Client: The target is a type II toxin-antitoxin system HicB family antitoxin from Candidatus Woesebacteria.

Target sequence: MSKIKPTKILHFNVLFEQDEDGYFVATVSNIPGCYTQGKTLEEAKQRIKEAIKVCLKDEKSCKRLEKIQRPNFIGFENITVQYA

Starting nanobody sequence: QVQLVESGGGLVQAGGSLKVSCAASGRGASRLALAWFRQAPGKEREFVSGITRRGNTGYADSVKGRFTISRDNTKNTVSLQMDSLKPEDTAVYYCAASNIFIGSPLFKELIDYWGQGTQVTVSS

Co-folded model of the target and the binder:
């Protein structure tokens, strides 16, 4: 009997995009309005992790995010369609 | 390095309207999410509204439907149109900026820059 509480591990799907000025923008699919940016991909990654951690400080939000089932993540793909 | 200057505060009667504005300047200011917070006497500073460079907005529940945030990316200004004002809206209104945006009261923890504030007083 060594631990009072286990560490919880939560998974989030983060979309990274590069805008017209070369900045990286990060958003989180199951946290609407959670947004960050960085000059590098690493900055955007660090900042989105920070944003997620702050969102989880609200106990009601944390319980909601724990209960949301996420599908098995396969990936994102750009699909090009030529039309006439 | 980023500076935020508020303007437009004043005295208004309950039911009235007022617009506050904030000019953001300095290196990287155009990239930041911009927001309004307010602090009434004896209370903690609280989130009012925020807007990203891309135009995504968030509002505190207490101001939804009455307040409208808008942003001019060419001037790096953010404005808050406050309609149907109540005495409870009386506060110092602060402009705030961050590289991160979340649409909740916890956004306060992520603010990188604060303005000096402008007083809004709503008389009954």
């Amino acid at each position: 009997m060594s631990k009072i509480k286990p560490t919880k591990i939560l998974h989030f799907n983060v979309l990274f995009e590069q805008d017209e000025d070369g900045y990286f923008v990060a958003t989180v699919s199951n946290i609407p309005g959670c947004y960050t940016q960085g000059k590098t991909l690493e900055e955007a990654k660090q900042r989105i992790k920070e944003a997620i951690k702050v969102c989880l400080k609200d106990e009601k939000s944390c319980k909601r995010l724990e209960k949301i089932q996420r599908p098995n993540f396969i990936g994102f793909e750009n699909i090009t369609v030529q039309y006439a | 390095q980023v500076q935020l200057v508020e303007s437009g505060g004043g005295l208004v009667q309950a039911g009235g309207s007022l617009k506050v504005s904030c000019a953001a300047s300095g290196r990287g200011a155009s990239r930041l999410a911009l927001a309004w917070f307010r602090q009434a006497p004896g209370k903690e500073r609280e989130f009012v509204s925020g807007i990203t460079r891309r135009g995504n907005t968030g509002y505190a529940d207490s101001v939804k439907g009455r307040f409208t945030i808008s942003r001019d990316n060419t001037k790096n200004t953010v404005s808050l149109q406050m309609d149907s004002l109540k005495p409870e809206d009386t506060a110092v209104y602060y402009c705030a900026a961050s590289n991160i945006f979340i649409g909740s009261p916890l956004f306060k923890e992520l603010i990188d820059y604060w303005g000096q504030g402008t007083q809004v007083t709503v008389s009954s």

Consultant: Every structure and binding outcome here is a computed prediction rather than a measurement.

Client: Numbering each chain sequentially, would swapping the starting design for the G103P candidate improve binding?

Consultant: Yes, a predicted improvement. Gly103, in the binder's CDR3 loop, only grazes target Gly33, whereas proline rests against target Ile31 and Cys34. Next door, binder Ile102 shifts from target Cys34 to Ala51. The ring probably helps by covering nonpolar surface and stiffening the loop. This candidate becomes the parent, the design that further mutations build on.

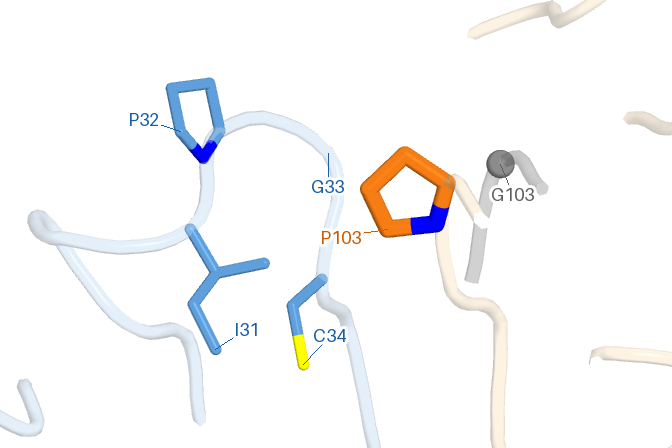
G103P is shown with the old residue in gray, the new one in orange, and target Ile31, Pro32, Gly33 and Cys34 in blue. Throughout, dashed lines are the polar contacts of just the one model drawn; some don't hold up in repeat predictions, and the text doesn't count them.

Client: Does the N99E candidate bind less or more avidly than the parent?

Consultant: About equally, by prediction. In CDR3, glutamate keeps a hydrogen bond to target Gln37 and adds a salt bridge to target Arg47, while the backbone hydrogen bond moves from Gln37 to Thr36. Binder Arg31 also engages Gln37 more fully. The cost of stripping water from the new charge may cancel these gains. The parent stays.

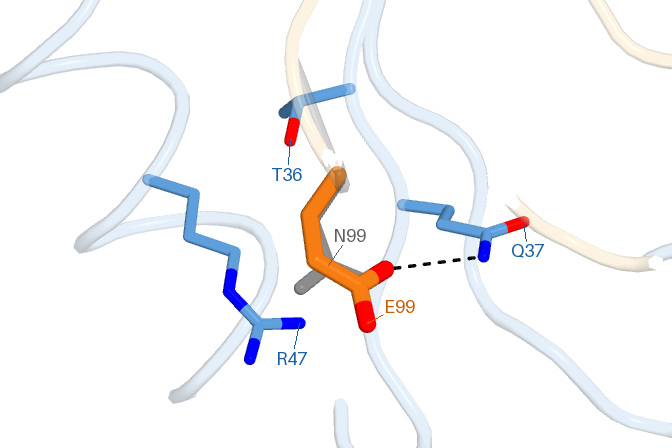
N99E is shown with target Thr36, Gln37 and Arg47.

Client: Compare L32V with the parent: which binds more tightly?

Consultant: Neither; their predictions look equivalent. Leucine and valine at this CDR1 position both just brush target Gln37, so shortening the side chain seems to change little at the interface. Leu32 is kept.

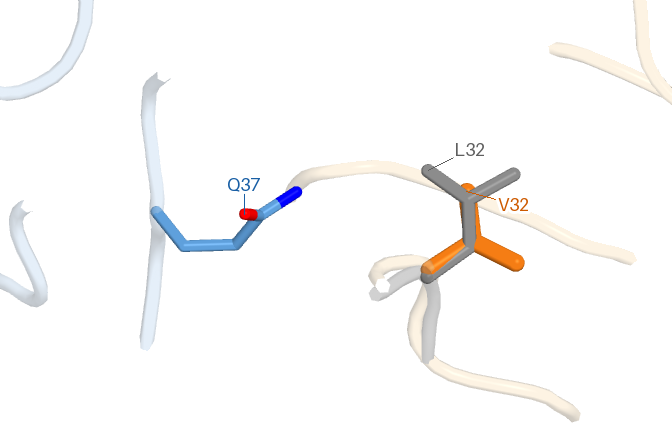
L32V is shown beside target Gln37.

Client: Does G28T+N99E+F101V weaken or strengthen the association?

Consultant: It strengthens it in the model. In CDR3, Val101 preserves phenylalanine's backbone-to-backbone hydrogen bond with target Tyr35 and also packs against that residue. Valine favors extended backbones, which may suit pairing with a target strand. Binder Glu99 again bridges to target Arg47, and Thr28 in CDR1 comes into faint contact with target Tyr23. In CDR2, Arg53 gains a salt bridge to target Glu20, while Arg54 loses one to Glu17. N99E alone made little difference, but no single mutation can be credited. All three enter the parent.

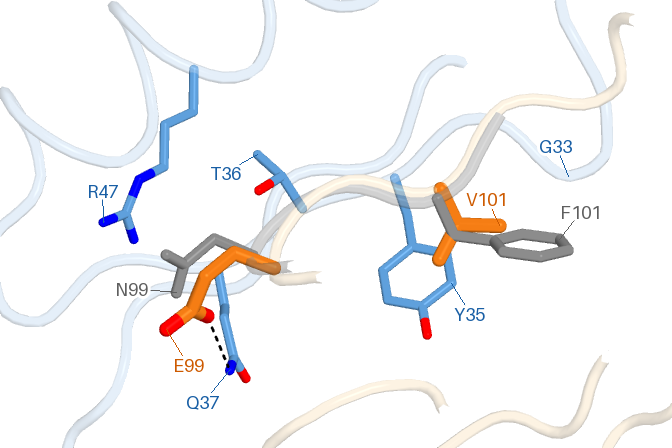
N99E and F101V are shown with target Gly33, Tyr35, Thr36, Gln37 and Arg47.

Client: Good or bad for binding: T52M+R53H+I100H?

Consultant: Very bad, the prediction says. In the parent, binder Thr52 lies against target Tyr35, Arg53 pairs with target Glu20 and Asp21, and Ile100 sits between the target's strand at Thr36 and its helix at Arg47, Glu50 and Ala51. The candidate cannot be placed reliably, so its contacts are unknown. Histidine, polar and mostly uncharged, may replace both arginine and isoleucine poorly. The parent stands.

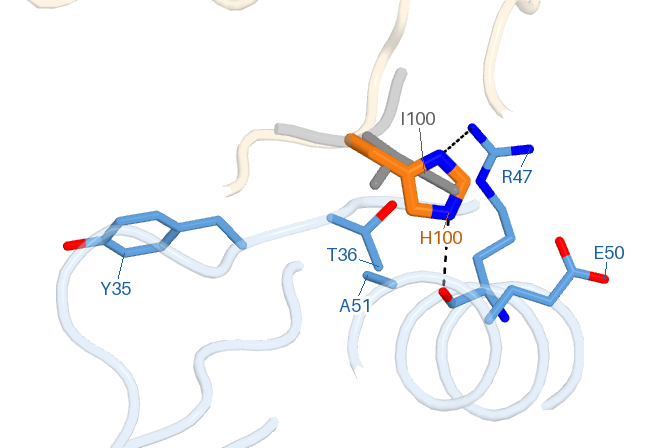
I100H is shown with target Tyr35, Thr36, Arg47, Glu50 and Ala51.

Client: For T28A+A33T+L106Q, which way does binding move, if at all?

Consultant: Downward: predicted binding deteriorates. Leu106 in CDR3 spans target Val54, Lys57 and Asp58, but glutamine retains only Val54. Binder Thr33 adds a hydrogen bond to target Tyr35, and position 28 remains marginal. Losing leucine's nonpolar cover near the end of the helix is a plausible cause, though not an isolated one. None is kept.

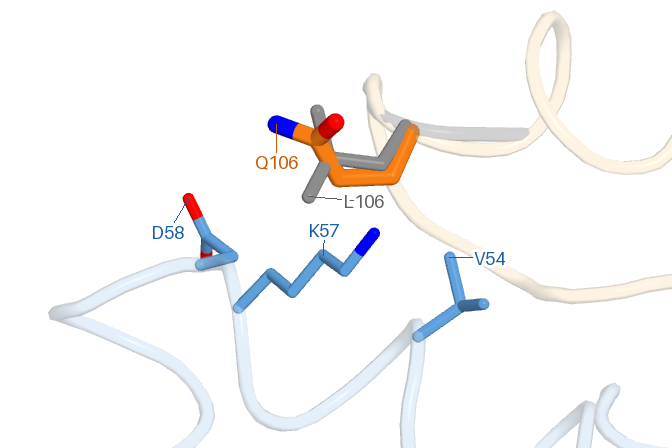
L106Q is shown with target Val54, Lys57 and Asp58.

Client: Would replacing the parent with V101T+S104D+P105Y improve our binder?

Consultant: No, a large predicted setback, with no trustworthy bound arrangement. Threonine introduces a hydroxyl where binder Val101 meets target Tyr35. Binder Ser104 and Pro105 both skim target Asp58, so aspartate could bring charge repulsion, while losing proline could loosen CDR3. These remain guesses, and the parent is unchanged.

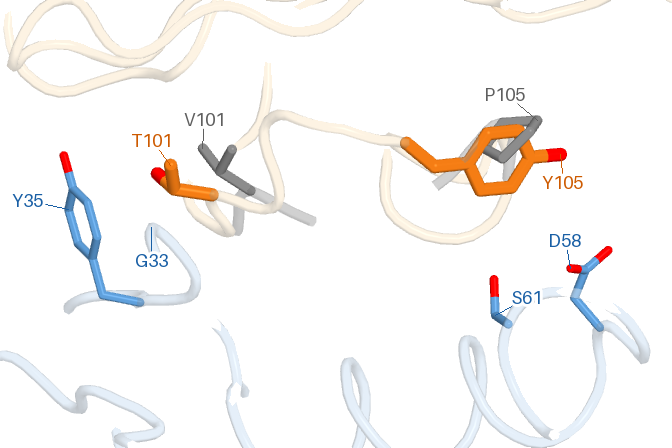
V101T and P105Y are shown with target Gly33, Tyr35, Asp58 and Ser61.

Client: Is I102L a less or more avid binder than the parent?

Consultant: Far less avid, as computed. Binder Ile102 nestles against Ala51, Val54 and Cys55 on the target helix, and with leucine the model finds no convincing placement. The two side chains share size and nonpolar character, which suggests that shape matters here: isoleucine branches next to the backbone, leucine one carbon farther out. Ile102 stays.

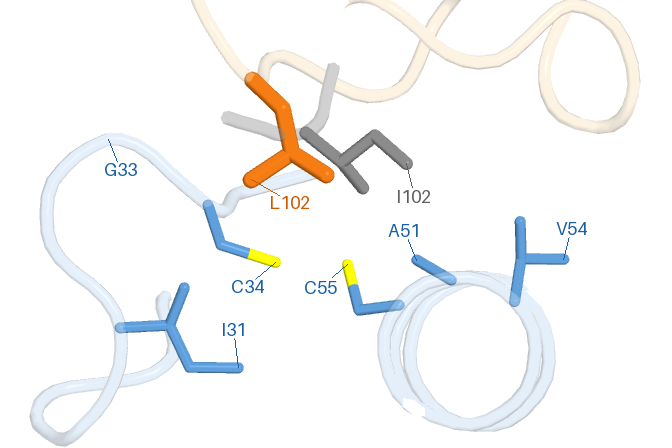
I102L is shown with target Ile31, Cys34, Ala51, Val54 and Cys55.

Client: Between N56S and the parent, which holds the target more tightly?

Consultant: Neither; they are predicted to be about level. Neither asparagine nor serine makes lasting contact with the target from this CDR2 position, which probably explains the indifference. The parent keeps Asn56.

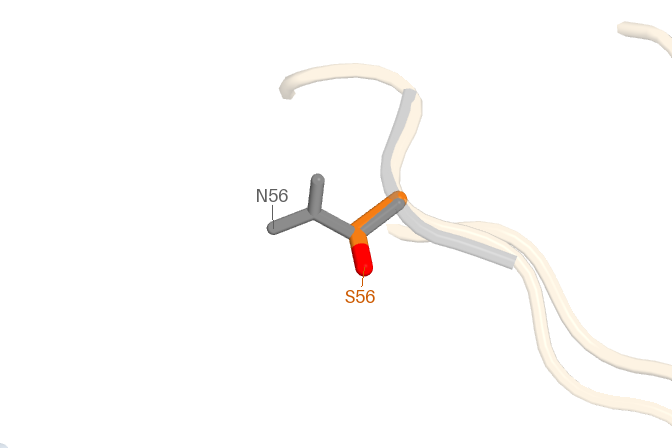
N56S is shown with no target residue near enough to draw.

Client: Does T52Y+N56S+F107W weaken or strengthen the association?

Consultant: It is predicted to strengthen it. Binder Tyr52 leans on target Tyr35 as threonine did, but offers a broader, aromatic surface. Binder Arg53 gives up its salt bridges to target Glu20 and Asp21, settling against Val25 and Tyr35 with a backbone hydrogen bond to the latter. Binder Arg54 also loses a bridge to Glu20. Positions 56 and 107 have no persistent target contact before or after. Repacking around Tyr35 may explain the gain, although Trp107 could act indirectly. This candidate is the new parent.

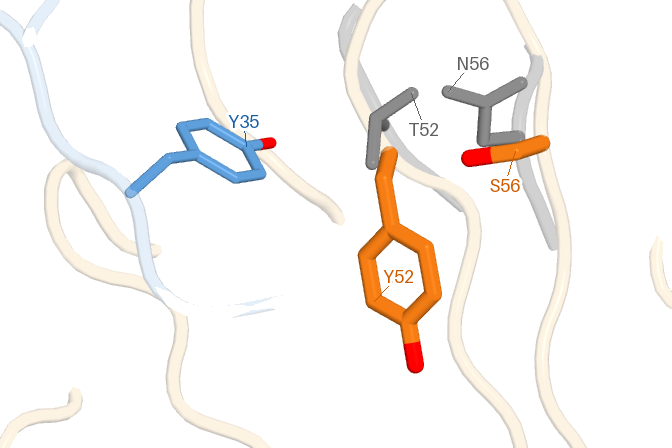
T52Y and N56S are shown with target Tyr35.

Client: Is I102Y good or bad for binding?

Consultant: Bad, in the model. Tyrosine keeps target Val54 and Cys55, reaches Ile31 and Cys34, and hydrogen-bonds to Asp58, leaving target Ala51 to binder Leu110. The added contacts do not explain the decline. Since the smaller leucine fares even worse, isoleucine's particular shape seems more important than bulk alone. The parent is retained.

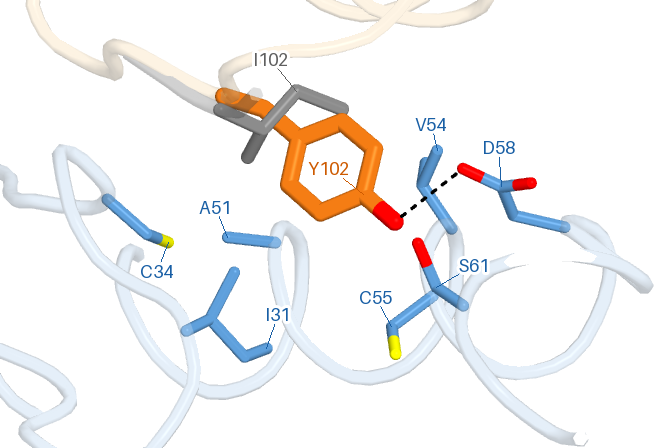
I102Y is shown with target Ile31, Cys34, Ala51, Val54, Cys55 and Asp58.

Client: For E99Q, what is the direction of any change in binding?

Consultant: No real change is predicted. In this parent, binder Glu99 hydrogen-bonds with target Thr36 and Gln37 and lies against Arg47, without the earlier salt bridge. Glutamine preserves those contacts and adds packing on Gln37. Together with N99E, this suggests that charge matters little here. Glu99 remains.

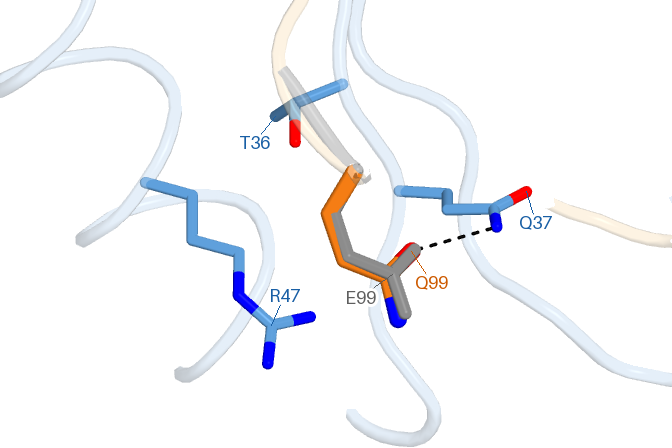
E99Q is shown with target Thr36, Gln37 and Arg47.

Client: Would trading the parent for E99Q+V101F+L106R be an improvement?

Consultant: No, a major setback in predicted binding. Binder Gln99 loses the backbone hydrogen bond to target Thr36. Phe101 keeps its hold on target Tyr35 and reaches Gly33, but binder Arg53 leaves target Val25 and Tyr35 for a salt bridge with Asp19. Arg106 loses target Asp58 and puts a positive charge beside Lys57. E99Q alone is tolerated, so crowding near Tyr35 or repulsion at the helix seems likelier to matter. Nothing is carried forward.

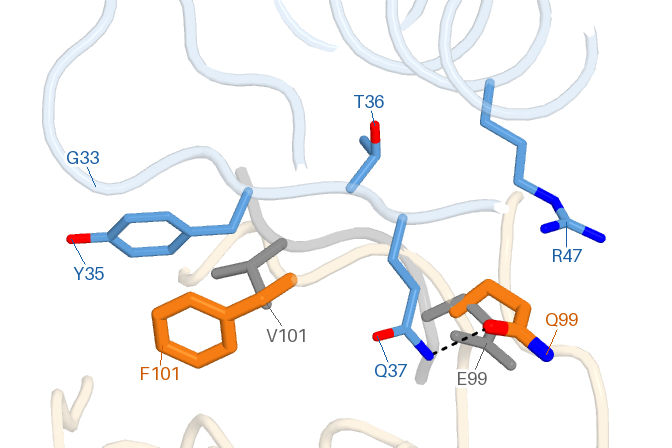
E99Q and V101F are shown with target Gly33, Tyr35, Thr36, Gln37 and Arg47.

Client: Does Y52L+E99T+L106K bind less or more avidly than the parent?

Consultant: Less avidly, by prediction. Binder Leu52 still meets target Tyr35, but Arg53 again withdraws from target Val25 and Tyr35, now pairing with Asp21. The shorter Thr99 keeps the backbone bond to target Thr36 but loses Gln37 and Arg47. Of leucine's target partners, Lys106 retains only the like-charged Lys57. Any of these losses could contribute, and the parent stays.

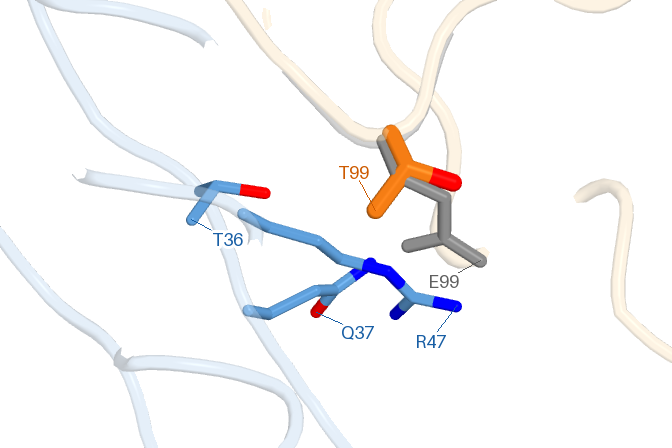
E99T is shown with target Thr36, Gln37 and Arg47.

Client: Compare E99Q+I100L+E109I with the parent: which binds more tightly?

Consultant: The parent does, by a wide computed margin. Gln99 keeps glutamate's contacts, but binder Leu100 touches only target Thr36, losing Arg47, Glu50 and Ala51 on the helix. Farther along CDR3, Ile109 exchanges a salt bridge with target Lys57 for packing on Val54. Altered branching at 100 and the missing charge at 109 are both plausible causes. The candidate is set aside.

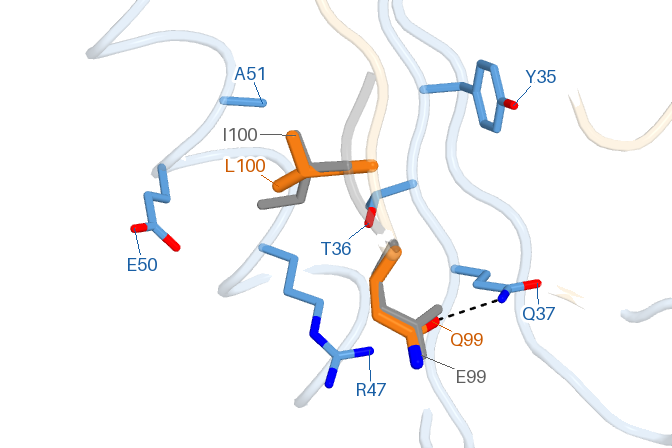
I100L and E99Q are shown with target Thr36, Gln37, Arg47, Glu50 and Ala51.

Client: Does R31L+I102V+E109S weaken or strengthen the association?

Consultant: It weakens it greatly in the model. Arg31 in CDR1 forms salt bridges with target Asp19 and Asp21, lies against Tyr23 and hydrogen-bonds to Gln37; uncharged leucine merely grazes Gln37. Binder Val102 loses target Val54, and Ser109 loses the bridge to target Lys57. Binder Ser30 and Leu32 pick up contacts, but Tyr52 and Arg53 lose part of the grip around target Tyr35. The damage cannot be assigned to one mutation, and the parent stands.

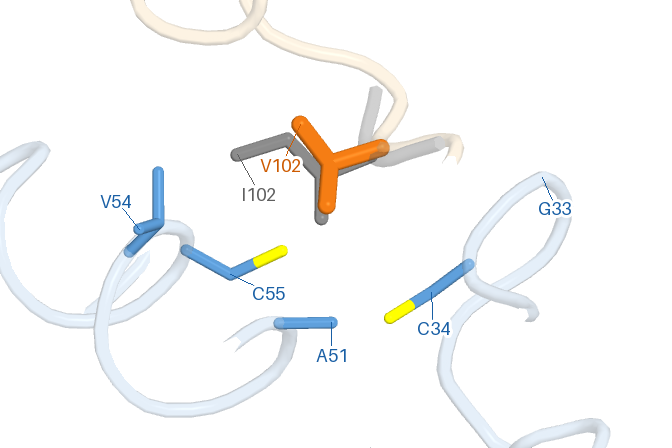
I102V is shown with target Gly33, Cys34, Ala51, Val54 and Cys55.

Client: Which design is best overall?

Consultant: The current parent, G28T+T52Y+N56S+N99E+F101V+G103P+F107W. It is predicted to bind far better than the start, with a confidently modelled interface.

Final sequence: QVQLVESGGGLVQAGGSLKVSCAASGRTASRLALAWFRQAPGKEREFVSGIYRRGSTGYADSVKGRFTISRDNTKNTVSLQMDSLKPEDTAVYYCAASEIVIPSPLWKELIDYWGQGTQVTVSS

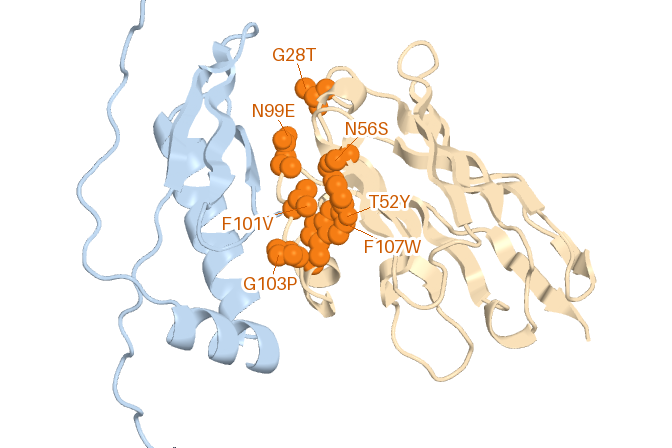
The final complex is shown with the target in pale blue, the binder in pale orange, and side chains that differ from the start as orange spheres.

Client: What does this target want from a binder?

Consultant: The predictions favor a precisely shaped, nonpolar CDR3 face: Ile100, Ile102, Leu106 and Leu110 along the target helix, and Pro103 against target Ile31, Gly33 and Cys34. That proline is the only gain traced to a single mutation. Along the target strand, they favor binder Val101 pairing with the backbone of Tyr35, with binder Tyr52 and Arg53 gathered around the same residue. Position 99 accepts asparagine, glutamate or glutamine, each able to hydrogen-bond to target Gln37.

Around this core, the favored design matches charges, with binder Arg31 facing target Asp19 and Asp21, and binder Glu109 facing target Lys57. Binder Ser104 adds a hydrogen bond to target Asp58.

The predictions most clearly disfavor leucine or tyrosine at 102. On the less direct evidence of combined mutations, they also discourage replacing Ile100, putting polar or positive side chains at 106, placing an acid at 104, and removing the charges at 31 and 109.